# Side-chain swaps in a minibinder for the NrdR ATP-cone domain

The target was the ATP-cone domain of the transcriptional repressor NrdR from Syntrophotalea carbinolica.

Target sequence: PLIIKKDARRQPFDRKKVIGGIQRACEKRPVSIATIEKIVDTLERQLQESGEREIESKIIGQAVMDALHDLDQVAYVRFASVYRQFKDINE

Starting binder: SKDKRIIKKLEEAAEEFVKIAKKFLKKHGVKIKDLSKKQIKELKKELRKFAKEFYKDDDDDDLDEMSFADFVLEVIMQFFQ

This is the structural model for those sequences.
Amino acid sequence: PLIIKKDARRQPFDRKKVIGGIQRACEKRPVSIATIEKIVDTLERQLQESGEREIESKIIGQAVMDALHDLDQVAYVRFASVYRQFKDINE
Amino acid sequence: SKDKRIIKKLEEAAEEFVKIAKKFLKKHGVKIKDLSKKQIKELKKELRKFAKEFYKDDDDDDLDEMSFADFVLEVIMQFFQ
């Protein structure tokens, strides 16, 4: 599916970027790359199965937060504390 | 616990990184979505400089301040441009 950015640009879903972002959130945490890849596979599959052709980027950000919340609390806070605060600035 | 300390440090650091980003945007008269590639590199330098100064005394460090500064920039680029 296509990802709609905040400036209305459309980009294809890029699993490498999502994996990289989650890896950075999980830096020095006991989380394997295999686990991260599984999370992203699941997310990609869910997006494909939803039937939606276009997905807002905020949906991806929320999905990443949800996955991290269940995975590692430190990684969750690392991502969420930044994501939410910059969401506030941008509005 | 150790995780609770790390979480508090992350929340404090994120607040400071946001302040730096706000000042940078005002200084250049732009919004996040309008940052040029050159300005993104400049913001990265400022975030890394803060991380180096703020966290220079961290001990055997479960928090890498330089990597967290890079992560902040990645979130900006991925979700706000």

All structures and binding effects described here were inferred by computation, not measured.

## Step 1: L10I, Y55F, S67A, M77L

Binder L10 rested against target R78, and S67 hydrogen-bonded to target E27 and R78; Y55 and M77 had no steady partners. The swaps were predicted to be neutral and were not kept. I10 added target V77, while A67, lacking a hydroxyl, merely touched target E27. Gains and losses may have cancelled.

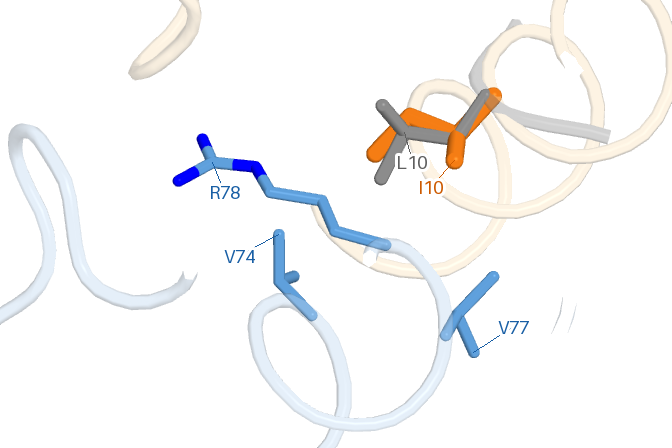
L10I beside target V74, V77 and R78, with the old side chain gray, the new one orange and target residues blue. The close-ups each come from a single predicted structure, whose polar contacts are dashed; a bond that most other predictions lack is treated as absent in the text.

## Step 2: D3F

In the binder's first helix, D3 formed a salt bridge with target R29 and touched target V74. The variant was predicted to bind worse. It could not be placed reliably, so losing the charge pair is only a plausible explanation.

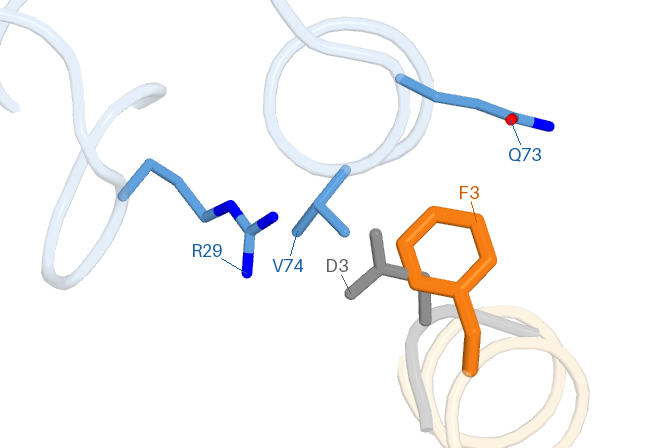
D3F with target R29, Q73 and V74.

## Step 3: I7M

Binder I7 lay against target Q73, V74 and V77. Methionine was expected to enhance affinity, and this design became the current lead. M7 kept the same partners; its flexible, unbranched chain may have fitted this largely nonpolar patch more comfortably.

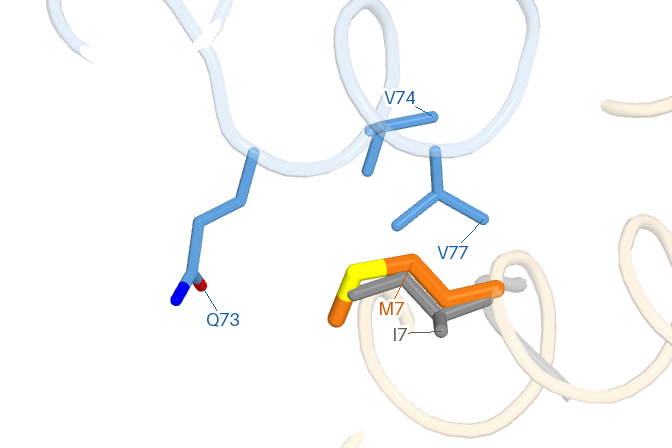
I7M with target Q73, V74 and V77.

## Step 4: E15H, F71E, M77I, F80Q

In the binder's third helix, F71 contacted target R24, A25, R78 and F79, and F80 contacted target Y83, F86, K87 and N90. Binder E15 and M77 grazed target Q85 and K5, respectively. Together, the swaps were predicted to destabilize the complex severely. E71 formed a salt bridge with target R78 but lost target A25 and F79, and Q80 held no steady contact. Polar groups probably could not replace the packing of the aromatic rings.

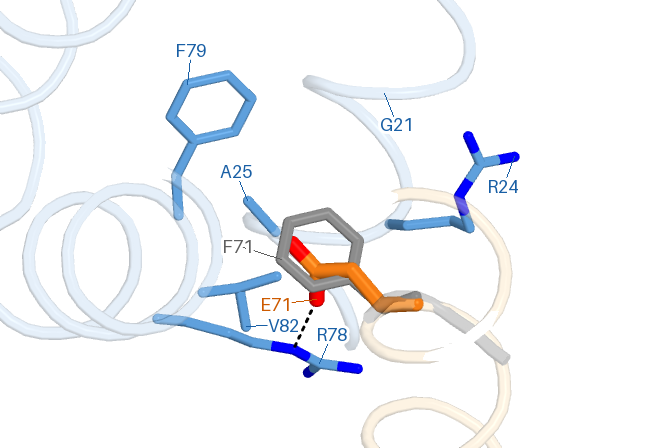
F71E among target R24, A25, R78 and F79.

## Step 5: E15P

Binder E15, in the first helix, only skimmed target Q85. Proline was predicted to be tolerated without benefit, leaving the current lead unchanged. P15 settled against target Q85, perhaps offsetting proline's usual cost in a helix.

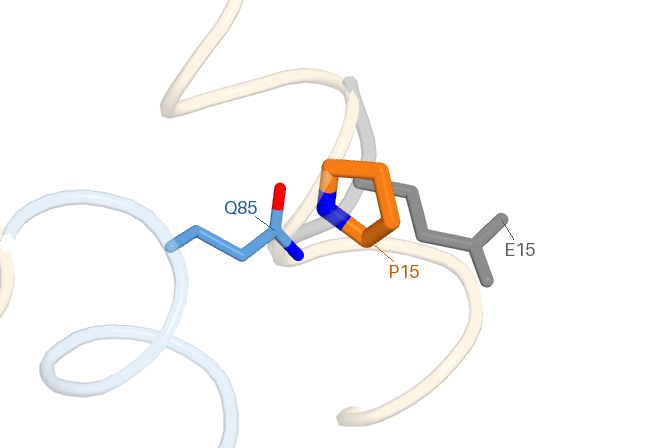
E15P beside target Q85.

## Step 6: M7Y, L10Q, E11M, E74D

Binder M7, L10 and E11 together covered target Q73, V74, V77 and R78, while binder E74 formed a salt bridge with target R24. This combination was predicted to be highly damaging. No dependable binding arrangement emerged. A bulky ring, a lost leucine or a shorter acid could each have contributed.

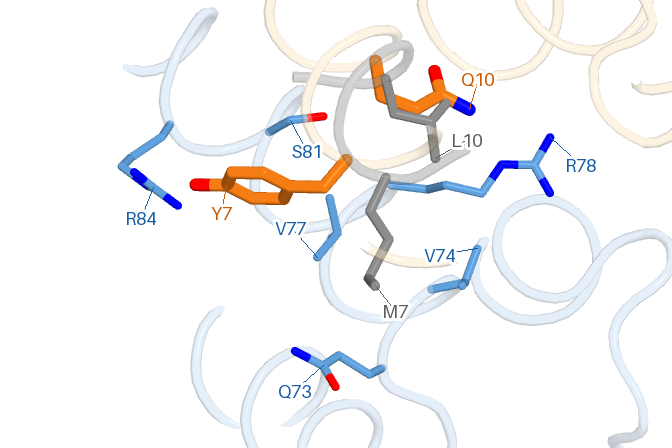
M7Y and L10Q near target Q73, V74, V77 and R78.

## Step 7: E15N, F17W, K33Q, D64R

Binder E15 grazed target Q85, loop residue K33 brushed target K6 and D7, D64 sat near the like-charged target E27, and F17 had no steady partner. The swaps were expected to reduce affinity. W17 reached target S81, V82 and F86, and Q33 hydrogen-bonded to target N90, but the binder shifted and its E11, A14 and V18 lost contacts. The large tryptophan may have displaced the first helix.

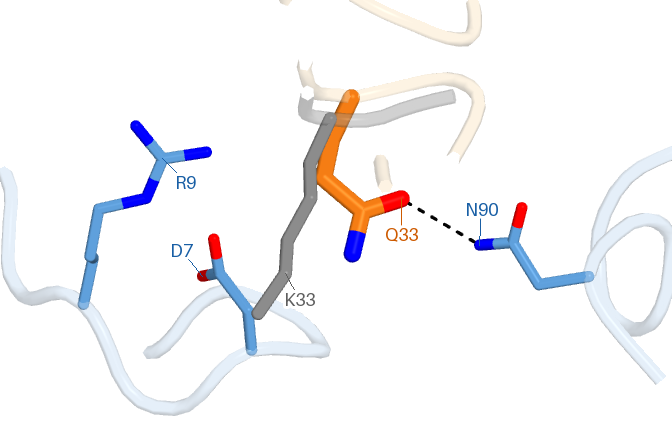
K33Q with target D7, R9 and N90, the old binder overlaid on the new pose.

## Step 8: E15K

This swap reversed the charge of binder E15, at the fringe of target Q85. It was predicted to be neutral and was not retained. K15 remained just as peripheral, suggesting that charge mattered little here.

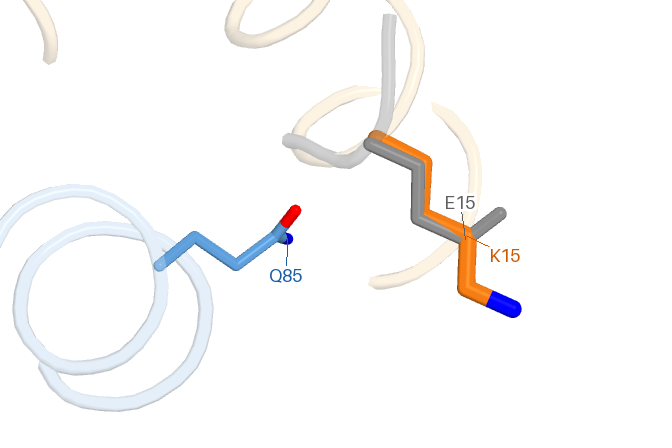
E15K beside target Q85.

## Step 9: M7I, E11N, A21M, Q78D

Binder M7 and E11 shared target V77, A21 touched target F86, and Q78 met target K5 and K17. The resulting design was predicted to bind worse. Although D78 gained a salt bridge with target K17 and M21 reached target I89, N11 scarcely met target V77. Undoing step 3 probably explained part of the decline.

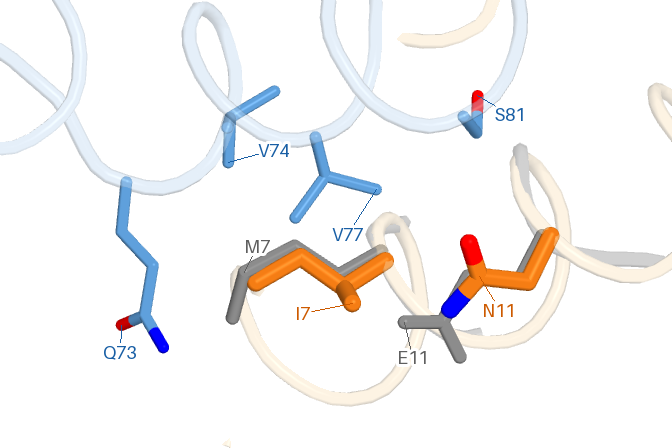
M7I and E11N with target Q73, V74, V77 and S81.

## Step 10: M7Y, S67N, F71E, Q78D

Binder M7 occupied the patch around target V74, S67 hydrogen-bonded to target E27, F71 lay among target R24, A25, R78 and F79, and Q78 leaned on target K17. The set was predicted to be strongly deleterious, and its placement was uncertain. M7Y and F71E had each appeared in an earlier large setback, but neither was tested alone.

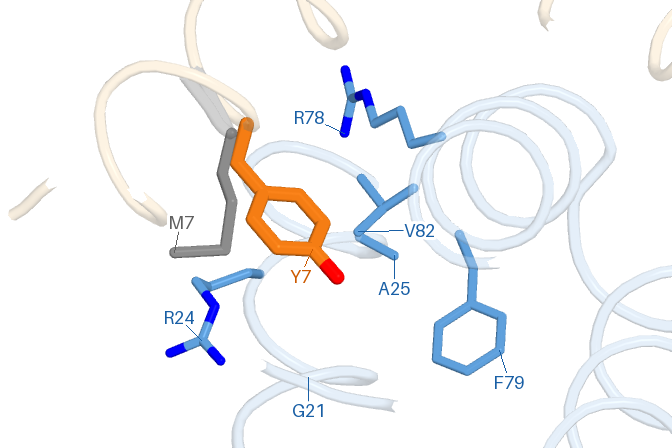
M7Y, with the old binder overlaid on the new pose and target R24, A25, R78 and F79 drawn.

## Step 11: A14S, F68Q, F71H, Q81Y

Binder A14 touched target S81, F68 covered target R78 and V82, F71 filled the neighboring site, and terminal Q81 shared a backbone hydrogen bond with target K6. These swaps were predicted to destabilize the complex. The binder moved: Y81 spread over target K6, F86, K87 and N90, Q68 met target E27, and H71 retained only target R24. Lost packing at position 71 may have outweighed the terminal gains.

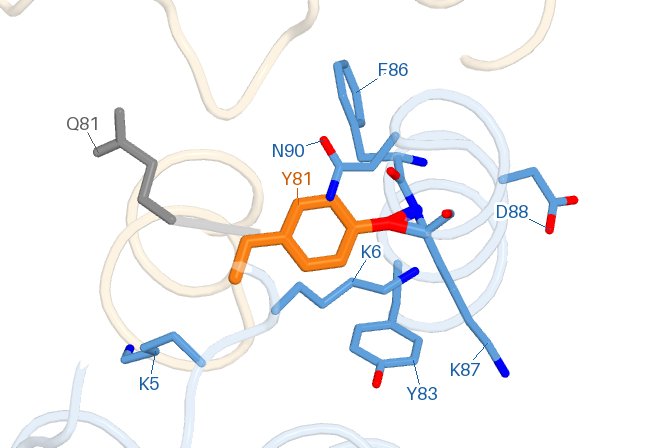
Q81Y with target K6, F86, K87 and N90.

## Step 12: V18A, S67K, F68Q, Q81N

Binder V18 contacted target Q85 and F86, and F68 contacted target R78 and V82; S67 and Q81 hydrogen-bonded to target E27 and K6, respectively. Predicted to bind slightly better, this variant became the current lead. K67 formed a salt bridge with target E27, Q68 hydrogen-bonded to target R78, N81 made a backbone hydrogen bond with target R9, and A18 kept valine's partners. Polar pairing may have suited this charged part of the target.

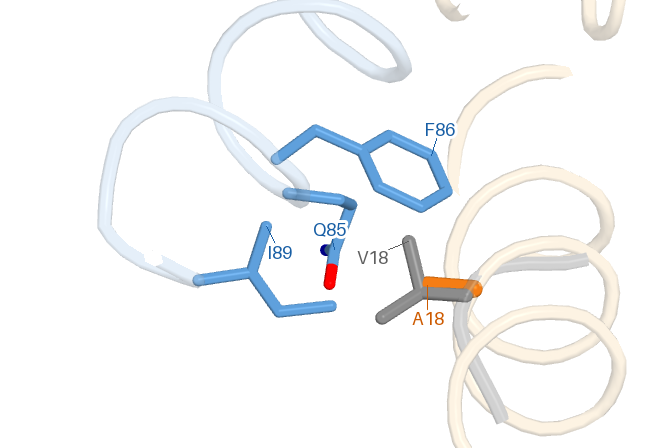
V18A near target Q85, F86 and I89.

## Step 13: L63D

Binder L63, in the third helix, had no lasting target contact. Aspartate was predicted to be neutral, so the current lead stood. D63 formed a salt bridge with target K28 while binder D62 lost its bridge to target R29, possibly an even exchange.

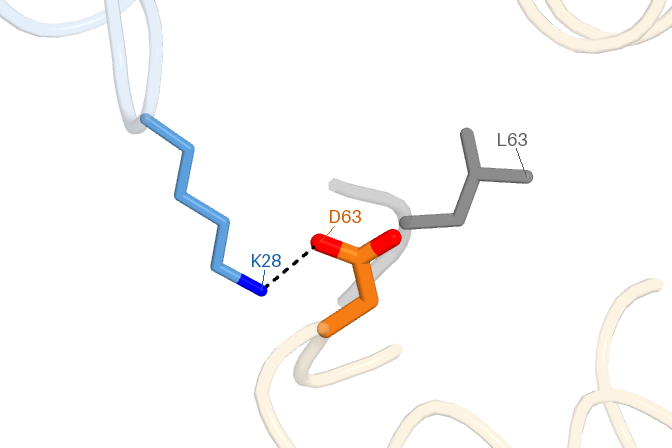
L63D beside target K28.

## Step 14: A21L, K22R, I76L, Q78L

Binder A21 and I76 touched target F86, K22 touched target I89, and Q78 met target K5 and K17. The combination was predicted to be advantageous and was carried forward. L21 spanned target F86 and I89, the other swapped residues kept their partners, and binder I32 and F80 gained target N90. Fuller nonpolar coverage was a likely reason, though no swap was isolated.

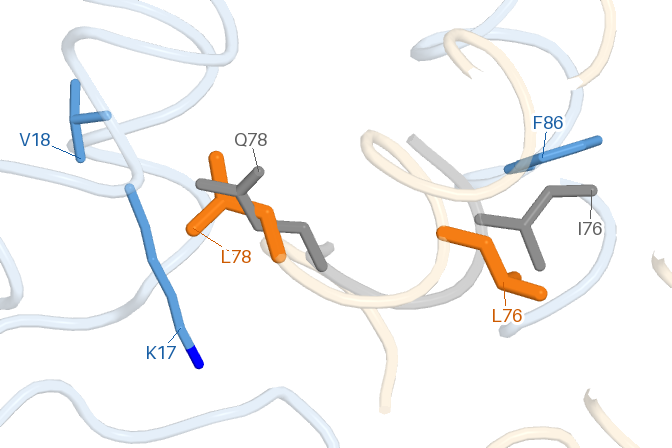
Q78L and I76L with target K17, V18 and F86.

## Step 15: E11I, L63D

Binder E11 rested on target V77, and L63 still lacked a steady partner. The pair was predicted to stabilize the complex and joined the current lead. I11 stayed on target V77; D63 made no steady contact, although binder D64 gained a salt bridge with target K28. Since L63D alone had appeared neutral on an earlier lead, matching isoleucine to the nonpolar valine was the likelier contributor.

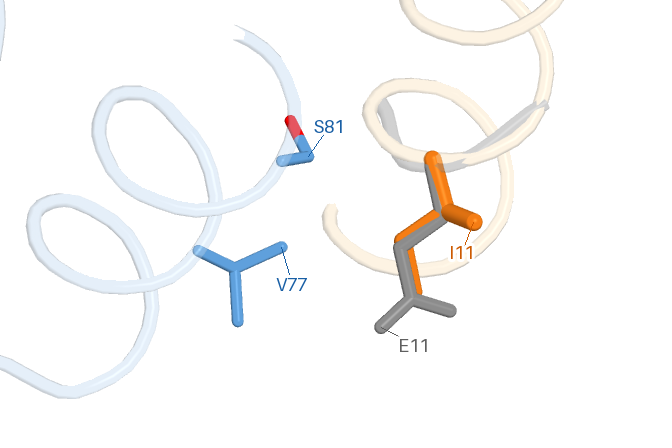
E11I with target V77 and S81.

## Step 16: K4A, E15P, E16K, D58V

Binder K4, E16 and D58 had no steady target partners, and E15 grazed target Q85. The swaps were expected to reduce affinity sharply and were discarded. The new residues were no more engaged, and scattered changes elsewhere did not clearly explain the loss. An effect on the binder's own fold was possible.

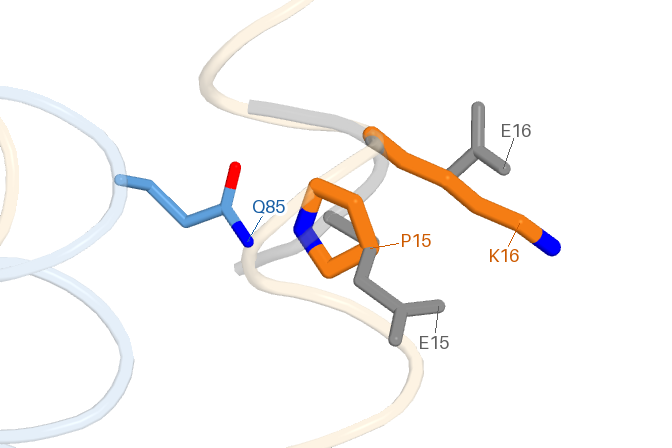
E15P and E16K with target Q85.

## The final design

The best design came from step 15 and was predicted to bind far better than the start. It carried I7M, E11I, V18A, A21L, K22R, L63D, S67K, F68Q, I76L, Q78L and Q81N, and its interface was modelled with confidence.

Final sequence: SKDKRIMKKLIEAAEEFAKILRKFLKKHGVKIKDLSKKQIKELKKELRKFAKEFYKDDDDDDDDEMKQADFVLEVLMLFFN

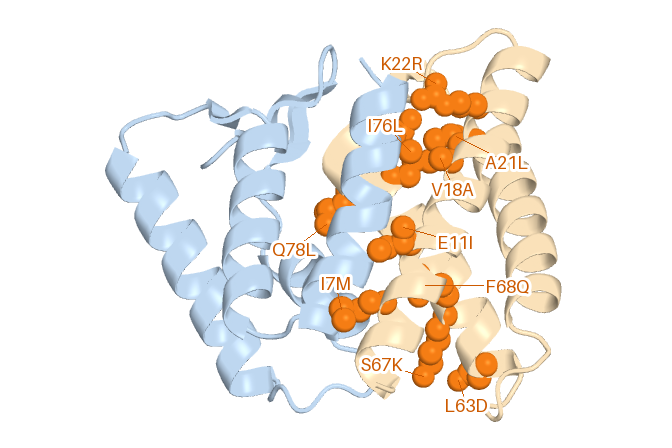
The final complex, with the target pale blue, the binder pale orange and side chains differing from the start as orange spheres.

## What the predictions favor

The predictions favor a largely nonpolar face built from the binder's first and third helices. On the first, methionine at 7 and isoleucine at 11 suit the patch around target V77, and leucine at 21 covers target F86 and I89. On the third, phenylalanine is favored at 71, against target R24, A25, R78 and F79. Binder V72, V75, L76, F79 and F80 extend the nonpolar surface across target F79, V82, Y83 and F86.

Around this face, the models favor complementary polar groups: binder D3 for target R29, K67 for target E27, Q68 for target R78 and E74 for target R24. They argue against phenylalanine at binder position 3 and, on evidence from combined swaps only, against tyrosine at 7, tryptophan at 17 and polar replacements at 71 or 80. Trading established packing for a new salt bridge also appears unfavorable.